Q: What surface of the bacterial transcriptional regulatory protein AlgQ does this nanobody cover, and how solid is the evidence? Here are the two starting sequences.
Target, AlgQ: MHTLLIDDQVHSKALPDLITKLLTARQHSLILFQKLAALQQPSAPAAPVPHLLQRFRQTLVDYMALGLFEVFQALEDQPTDSPYRRARDLAQRGYARIARTTQAALAFHDRYDGDLSKVELAELSADLSQLGEQLAERIELEDRIVAAVRKSCDAIAA
Binder, starting nanobody: QVQLQESGGGLVQPGGSLRLSCSASGSLSDFYDVGWYRQALGKQRELVANIYRGGKIYYIDSVKGRFTISRDNAKNMVYLQMNSLKPEDTAVYFCNALKRSGGGSSSIYQYWGQGTQVTVSS

A: It covers a helical face of AlgQ with a greasy center and a polar, largely acidic rim. V61, M64, A65, L68, F69 and L106 form the apolar patch, Y95 and A96 add a second place to pack, and D62, E70, E76 and D77 supply negative charge around them. Q73 and Q103 offer hydrogen bonds. In the starting model, the nanobody's I108 sits on the apolar patch, its R100 pairs with E70, and its Y52 and K56 reach E76. Residues are numbered straight along each chain, not by an antibody scheme. Structures and outcomes alike are computed: a structure prediction model scores each interface, and no assay has tested any of them.

Q: Y32 is in CDR1 of the nanobody. Is Y32->T predicted to be deleterious to binding of the target?

A: No; it is predicted to be advantageous, so T32 is carried forward. Y32 packs on the target's F69, and the much smaller T32 still does. A large aromatic ring is apparently not needed here, though the contacts don't show why threonine comes out ahead.

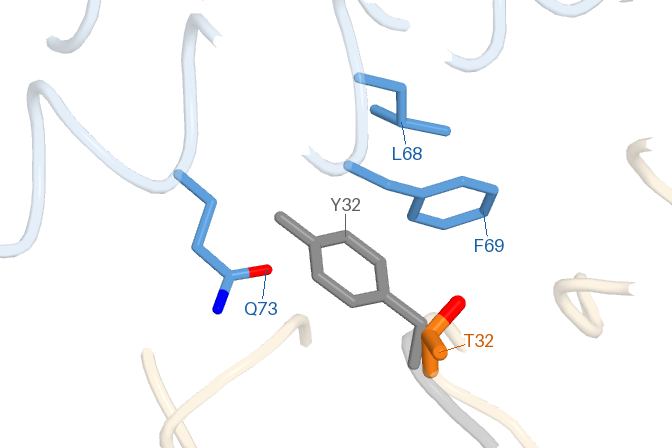
Close-up of Y32->T, with the old side chain in gray, the new one in orange and target residues L68, F69 and Q73 in blue. Each close-up shows one of several predicted models, with close polar atoms joined by dashes; the text goes by what most predictions agree on, which may be fewer bonds.

Q: Next is Y58 in CDR2. Does Y58->F leave the predicted affinity of the binder intact?

A: Yes, the predicted affinity is about the same, and Y58 stays. Tyrosine and phenylalanine both pack on the target's Y95 and A96. The aromatic ring probably does most of the work, since the hydroxyl that is lost makes no hydrogen bond to the target in this model.

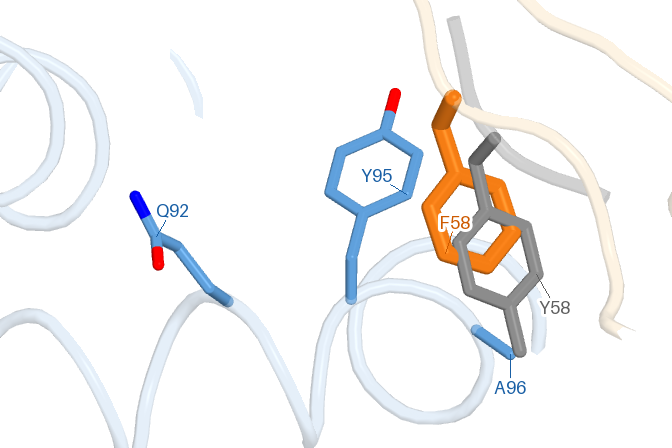
Close-up of Y58->F, with target residues Q92, Y95 and A96.

Q: Also in CDR2, is Y52->M likely to hurt the interaction with the target?

A: No, the interaction is predicted to stay about the same, so Y52 is kept. Y52 hydrogen-bonds to E76 and packs on E76 and Y95. M52 gives up the hydrogen bond but keeps the packing, which a long apolar side chain can plausibly provide.

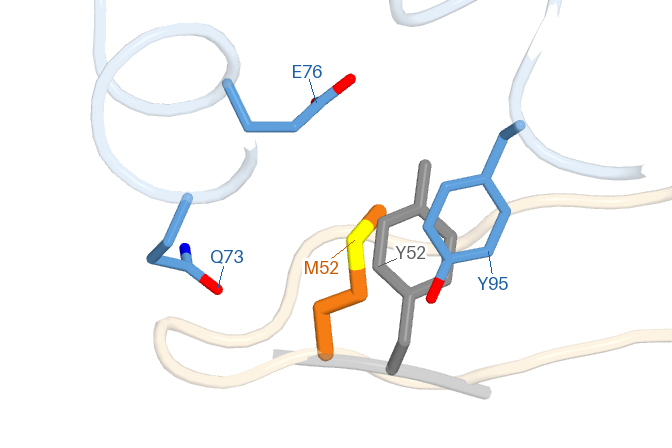
Close-up of Y52->M, with target residues Q73, E76 and Y95.

Q: Moving to CDR3, is the nanobody a worse binder after R100->Q than the best design so far?

A: Yes, it is predicted to bind worse, and R100 stays. R100 packs on F69 and forms a salt bridge with E70; Q100 keeps only the packing. A likely reason is that glutamine brings neither a positive charge for E70 nor much apolar surface for F69.

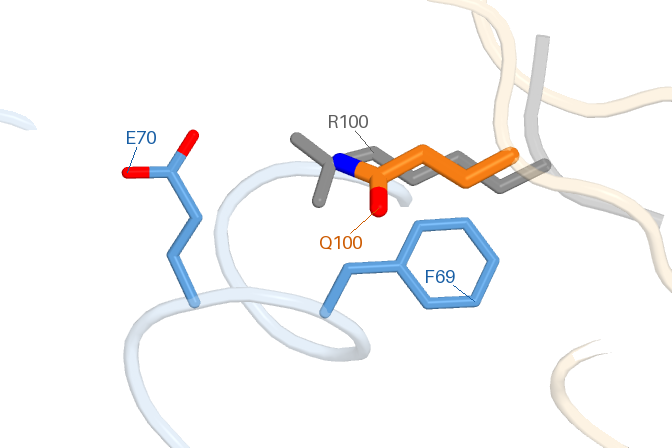
Close-up of R100->Q, with target residues F69 and E70.

Q: Back at position 52, is Y52->E predicted to be deleterious to binding?

A: Yes, strongly deleterious by prediction, and Y52 stays. The model no longer places the nanobody with confidence, so there are no new contacts to interpret. The tyrosine sits against E76, so a second negative charge there would probably be repelled.

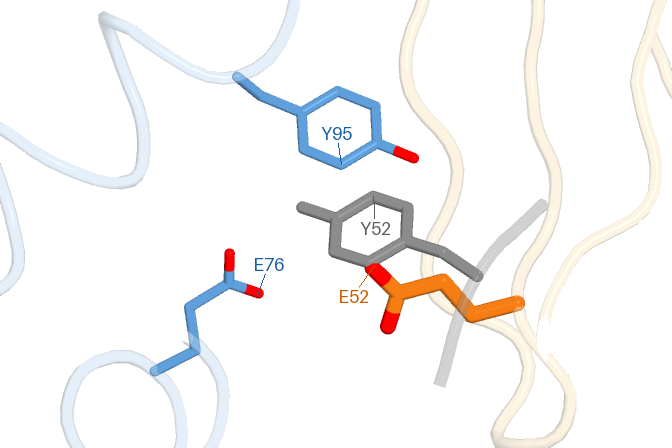
Close-up of Y52->E, with the variant laid onto the earlier design's pose beside target residues E76 and Y95.

Q: R53 is its neighbor in CDR2. Does R53->S leave the predicted affinity intact?

A: Yes, it is about the same, and R53 stays. In the best design so far, R53 packs on Q73, while S53 hydrogen-bonds to that residue instead. One modest polar contact seems to stand in for another.

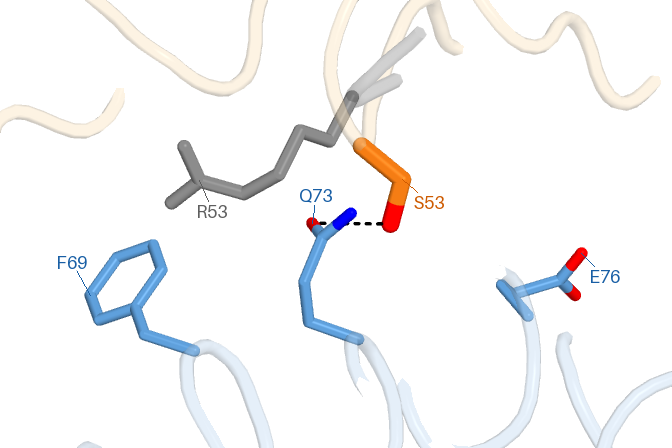
Close-up of R53->S, with target residues F69, Q73 and E76.

Q: D33 is in CDR1, close to T32. Is D33->L likely to hurt the interaction with the target?

A: No, it is predicted to help, and L33 joins T32 in the best design so far. D33 hydrogen-bonds to Y95, whereas L33 packs on L68 and F69. An apolar side chain plausibly suits that greasy patch better than a charged one. Y52 shifts too: it leaves E76, packs on F69, and hydrogen-bonds to Y95 and the backbone of L68. How much of the gain comes from that shift is unclear.

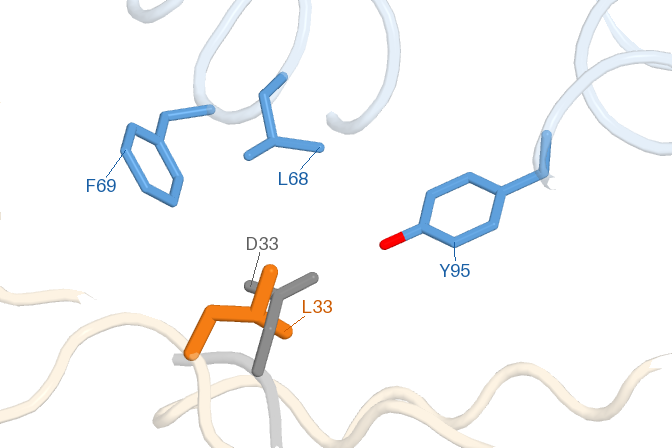
Close-up of D33->L, with target residues L68, F69 and Y95.

Q: Q110 lies late in CDR3. Is the nanobody a worse binder after Q110->N than the best design so far?

A: No, it is predicted to bind better, and N110 is carried forward. Both side chains hydrogen-bond to Q103 and pack on L106. Asparagine keeps the same amide on a shorter side chain, and the binder's N96 now hydrogen-bonds to Q103 as well. That may contribute, but the contacts don't settle it.

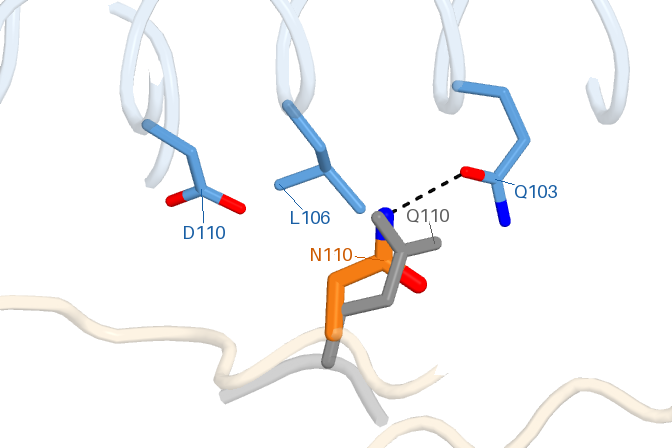
Close-up of Q110->N, with target residues Q103, L106 and D110.

Q: I108 is also in CDR3. Is I108->V predicted to be deleterious?

A: No, it is predicted to be neutral, and I108 stays. Isoleucine packs on V61, M64, A65, F69 and L106. The slightly smaller valine keeps V61, F69 and L106 but loses M64 and A65. Enough apolar contact probably remains, and Y58 picks up a contact with E76 while S107 loses its packing on V61 and D62.

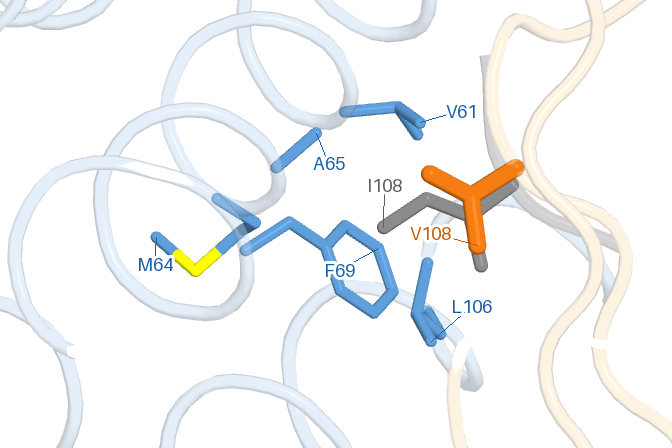
Close-up of I108->V, with target residues V61, M64, A65, F69 and L106.

Q: Does S107->V, one position earlier, leave the predicted affinity intact?

A: Yes, it is about the same, and S107 stays. S107 hydrogen-bonds to D62 and packs on D62 and V61, while V107 only grazes V61. Valine cannot replace the side chain's hydrogen bond, but the backbone of S106 makes one to D62, which may compensate. K56 loses its hydrogen bond to the backbone of Q73.

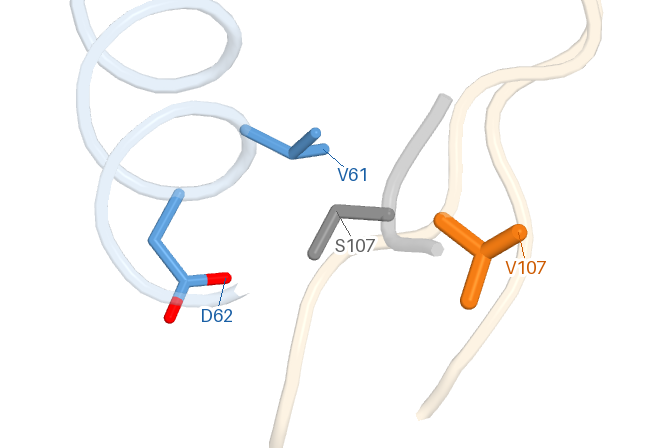
Close-up of S107->V, with target residues V61 and D62.

Q: Returning to position 100, is R100->M likely to hurt the interaction with the target?

A: No, the interaction is predicted to stay about the same, and R100 is kept. M100 loses the salt bridge with E70 but still packs on F69, where its apolar chain probably fits well. Nearby, S107 gives up its contacts with V61 and D62, while the backbone of S106 hydrogen-bonds to Q58 and D62.

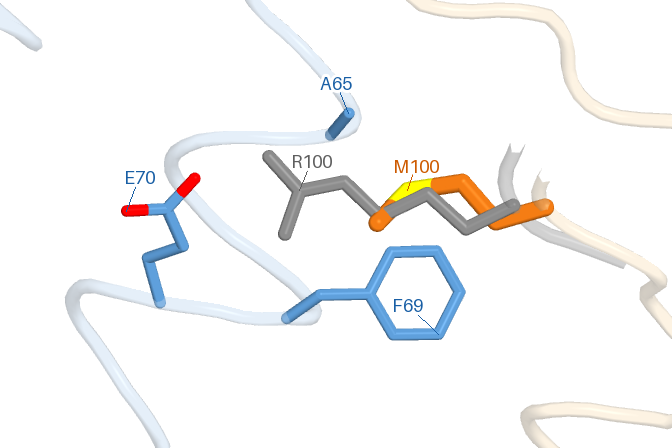
Close-up of R100->M, with target residues A65, F69 and E70.

Q: Is the nanobody a worse binder after S107->T than the best design so far?

A: No, it is predicted to bind about as well, and S107 stays. T107 still has a hydroxyl, yet its contacts with D62 are gone and only a light touch on V61 remains. The serine's hydrogen bond to D62 looks dispensable in these predictions.

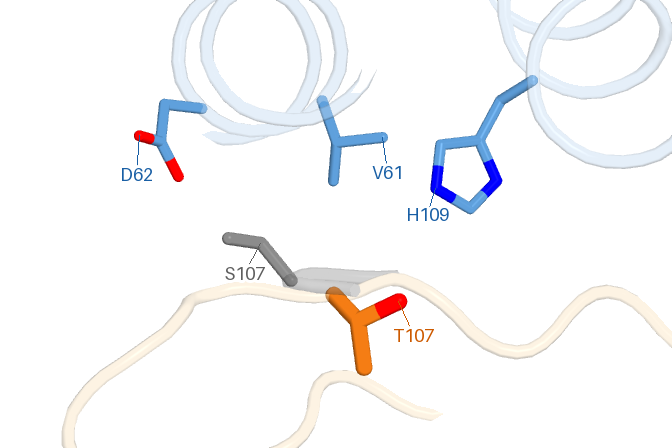
Close-up of S107->T, with target residues V61, D62 and H109.

Q: Is S106->T, also in CDR3, predicted to be deleterious?

A: No, it is predicted to be neutral, and S106 stays. The serine makes only slight contact with V61 and H109, and the threonine packs more firmly on H109. The extra methyl group probably explains the fuller contact, but it brings no predicted gain.

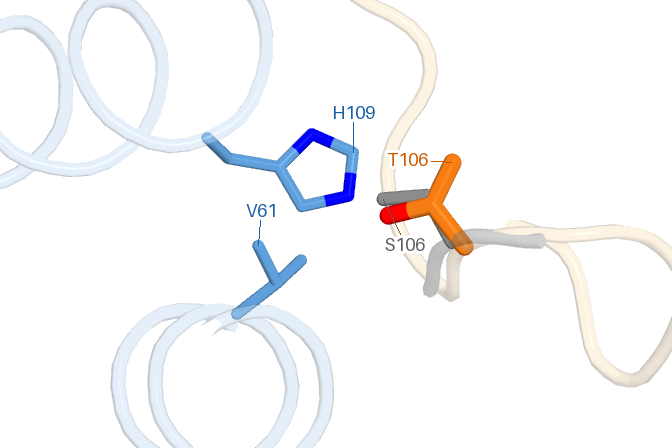
Close-up of S106->T, with target residues V61 and H109.

Q: Does S105->T leave the predicted affinity intact?

A: Yes, it is about the same, and S105 stays. Either side chain only skims Q58 and H109. A position this close to the edge of the interface likely has little influence.

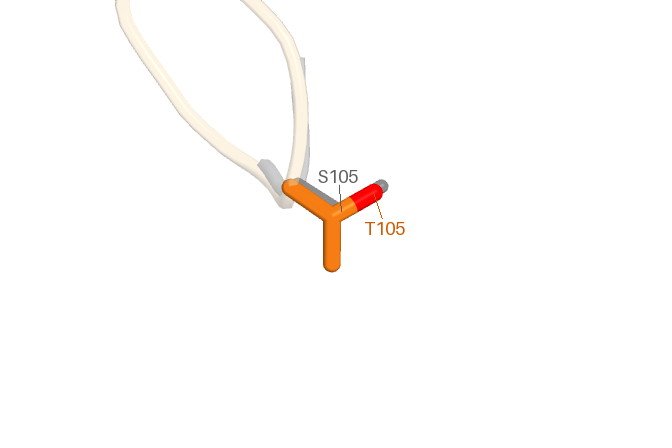
Close-up of S105->T, where no target residue is close enough to be drawn.

Q: What about a large aromatic at position 100: is R100->W likely to hurt the interaction?

A: No, the interaction is predicted to be about the same, and R100 stays. W100 loses the salt bridge but packs on A65, F69 and E70, so broad apolar contact may make up for the missing charge. S107 again lets go of V61 and D62, the backbone of S106 bonds to Q58 and D62, and K56 hydrogen-bonds to Q73.

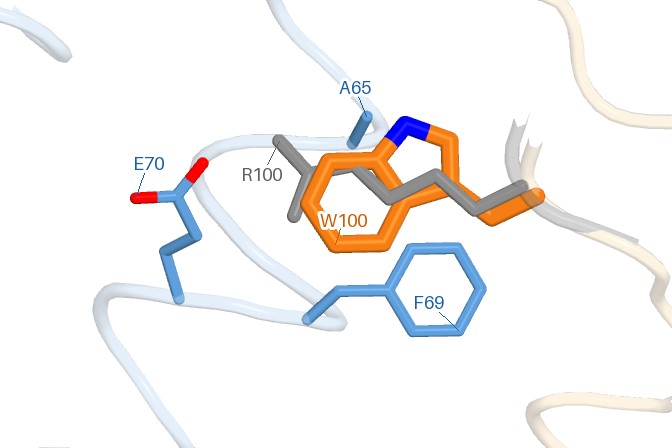
Close-up of R100->W, with target residues A65, F69 and E70.

Q: Is the nanobody a worse binder after N110->I than the best design so far?

A: Yes, it is predicted to bind far worse, and N110 stays. No trustworthy placement of the nanobody comes out, so the new contacts can't be read. N110 hydrogen-bonds to Q103 and packs on L106; isoleucine has no polar group to keep that hydrogen bond, which is a likely part of the loss.

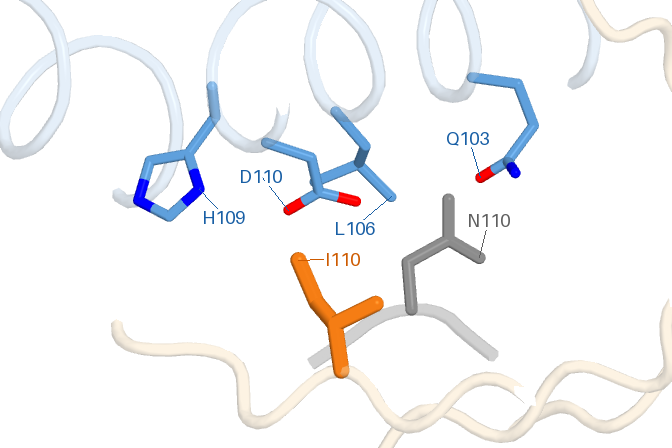
Close-up of N110->I, with target residues Q103, L106, H109 and D110.

Q: Which design is the best overall, and how does it compare with the start?

A: It is the one carrying Y32->T/D33->L/Q110->N, predicted to be far better than the starting nanobody, with a confidently modelled interface.
Final design: QVQLQESGGGLVQPGGSLRLSCSASGSLSDFTLVGWYRQALGKQRELVANIYRGGKIYYIDSVKGRFTISRDNAKNMVYLQMNSLKPEDTAVYFCNALKRSGGGSSSIYNYWGQGTQVTVSS

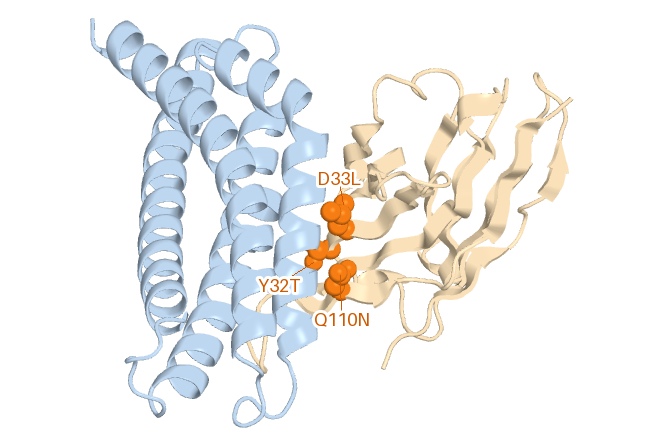
The whole final complex, with the target in pale blue, the binder in pale orange and the side chains that differ from the start as orange spheres.

Q: So what does this target want from a binder?

A: The predictions favor apolar side chains over the greasy center. I108 covers V61, M64, A65, F69 and L106, and valine does about as well there. L33 on L68 and F69 is favored over aspartate, while at position 32 a small threonine is favored over tyrosine.

At position 52, tyrosine or methionine is tolerated, though methionine was tried only before L33 was present; an acid beside E76 is the thing to avoid. An aromatic ring at 58 suits Y95 and A96. At 100, the predictions accept arginine, which pairs with E70, or a sizeable apolar side chain on F69. Glutamine looks worse, although it was tried in an earlier background than methionine and tryptophan.

Position 110 calls for a side-chain amide near Q103 and L106, with asparagine favored over glutamine and isoleucine strongly disfavored. Positions 53, 105, 106 and 107 tolerate the changes tried, so they offer freedom more than leverage. Y37, L47, N50 and W112 also touch the target in the final model, but with no mutations tried there, their importance remains open.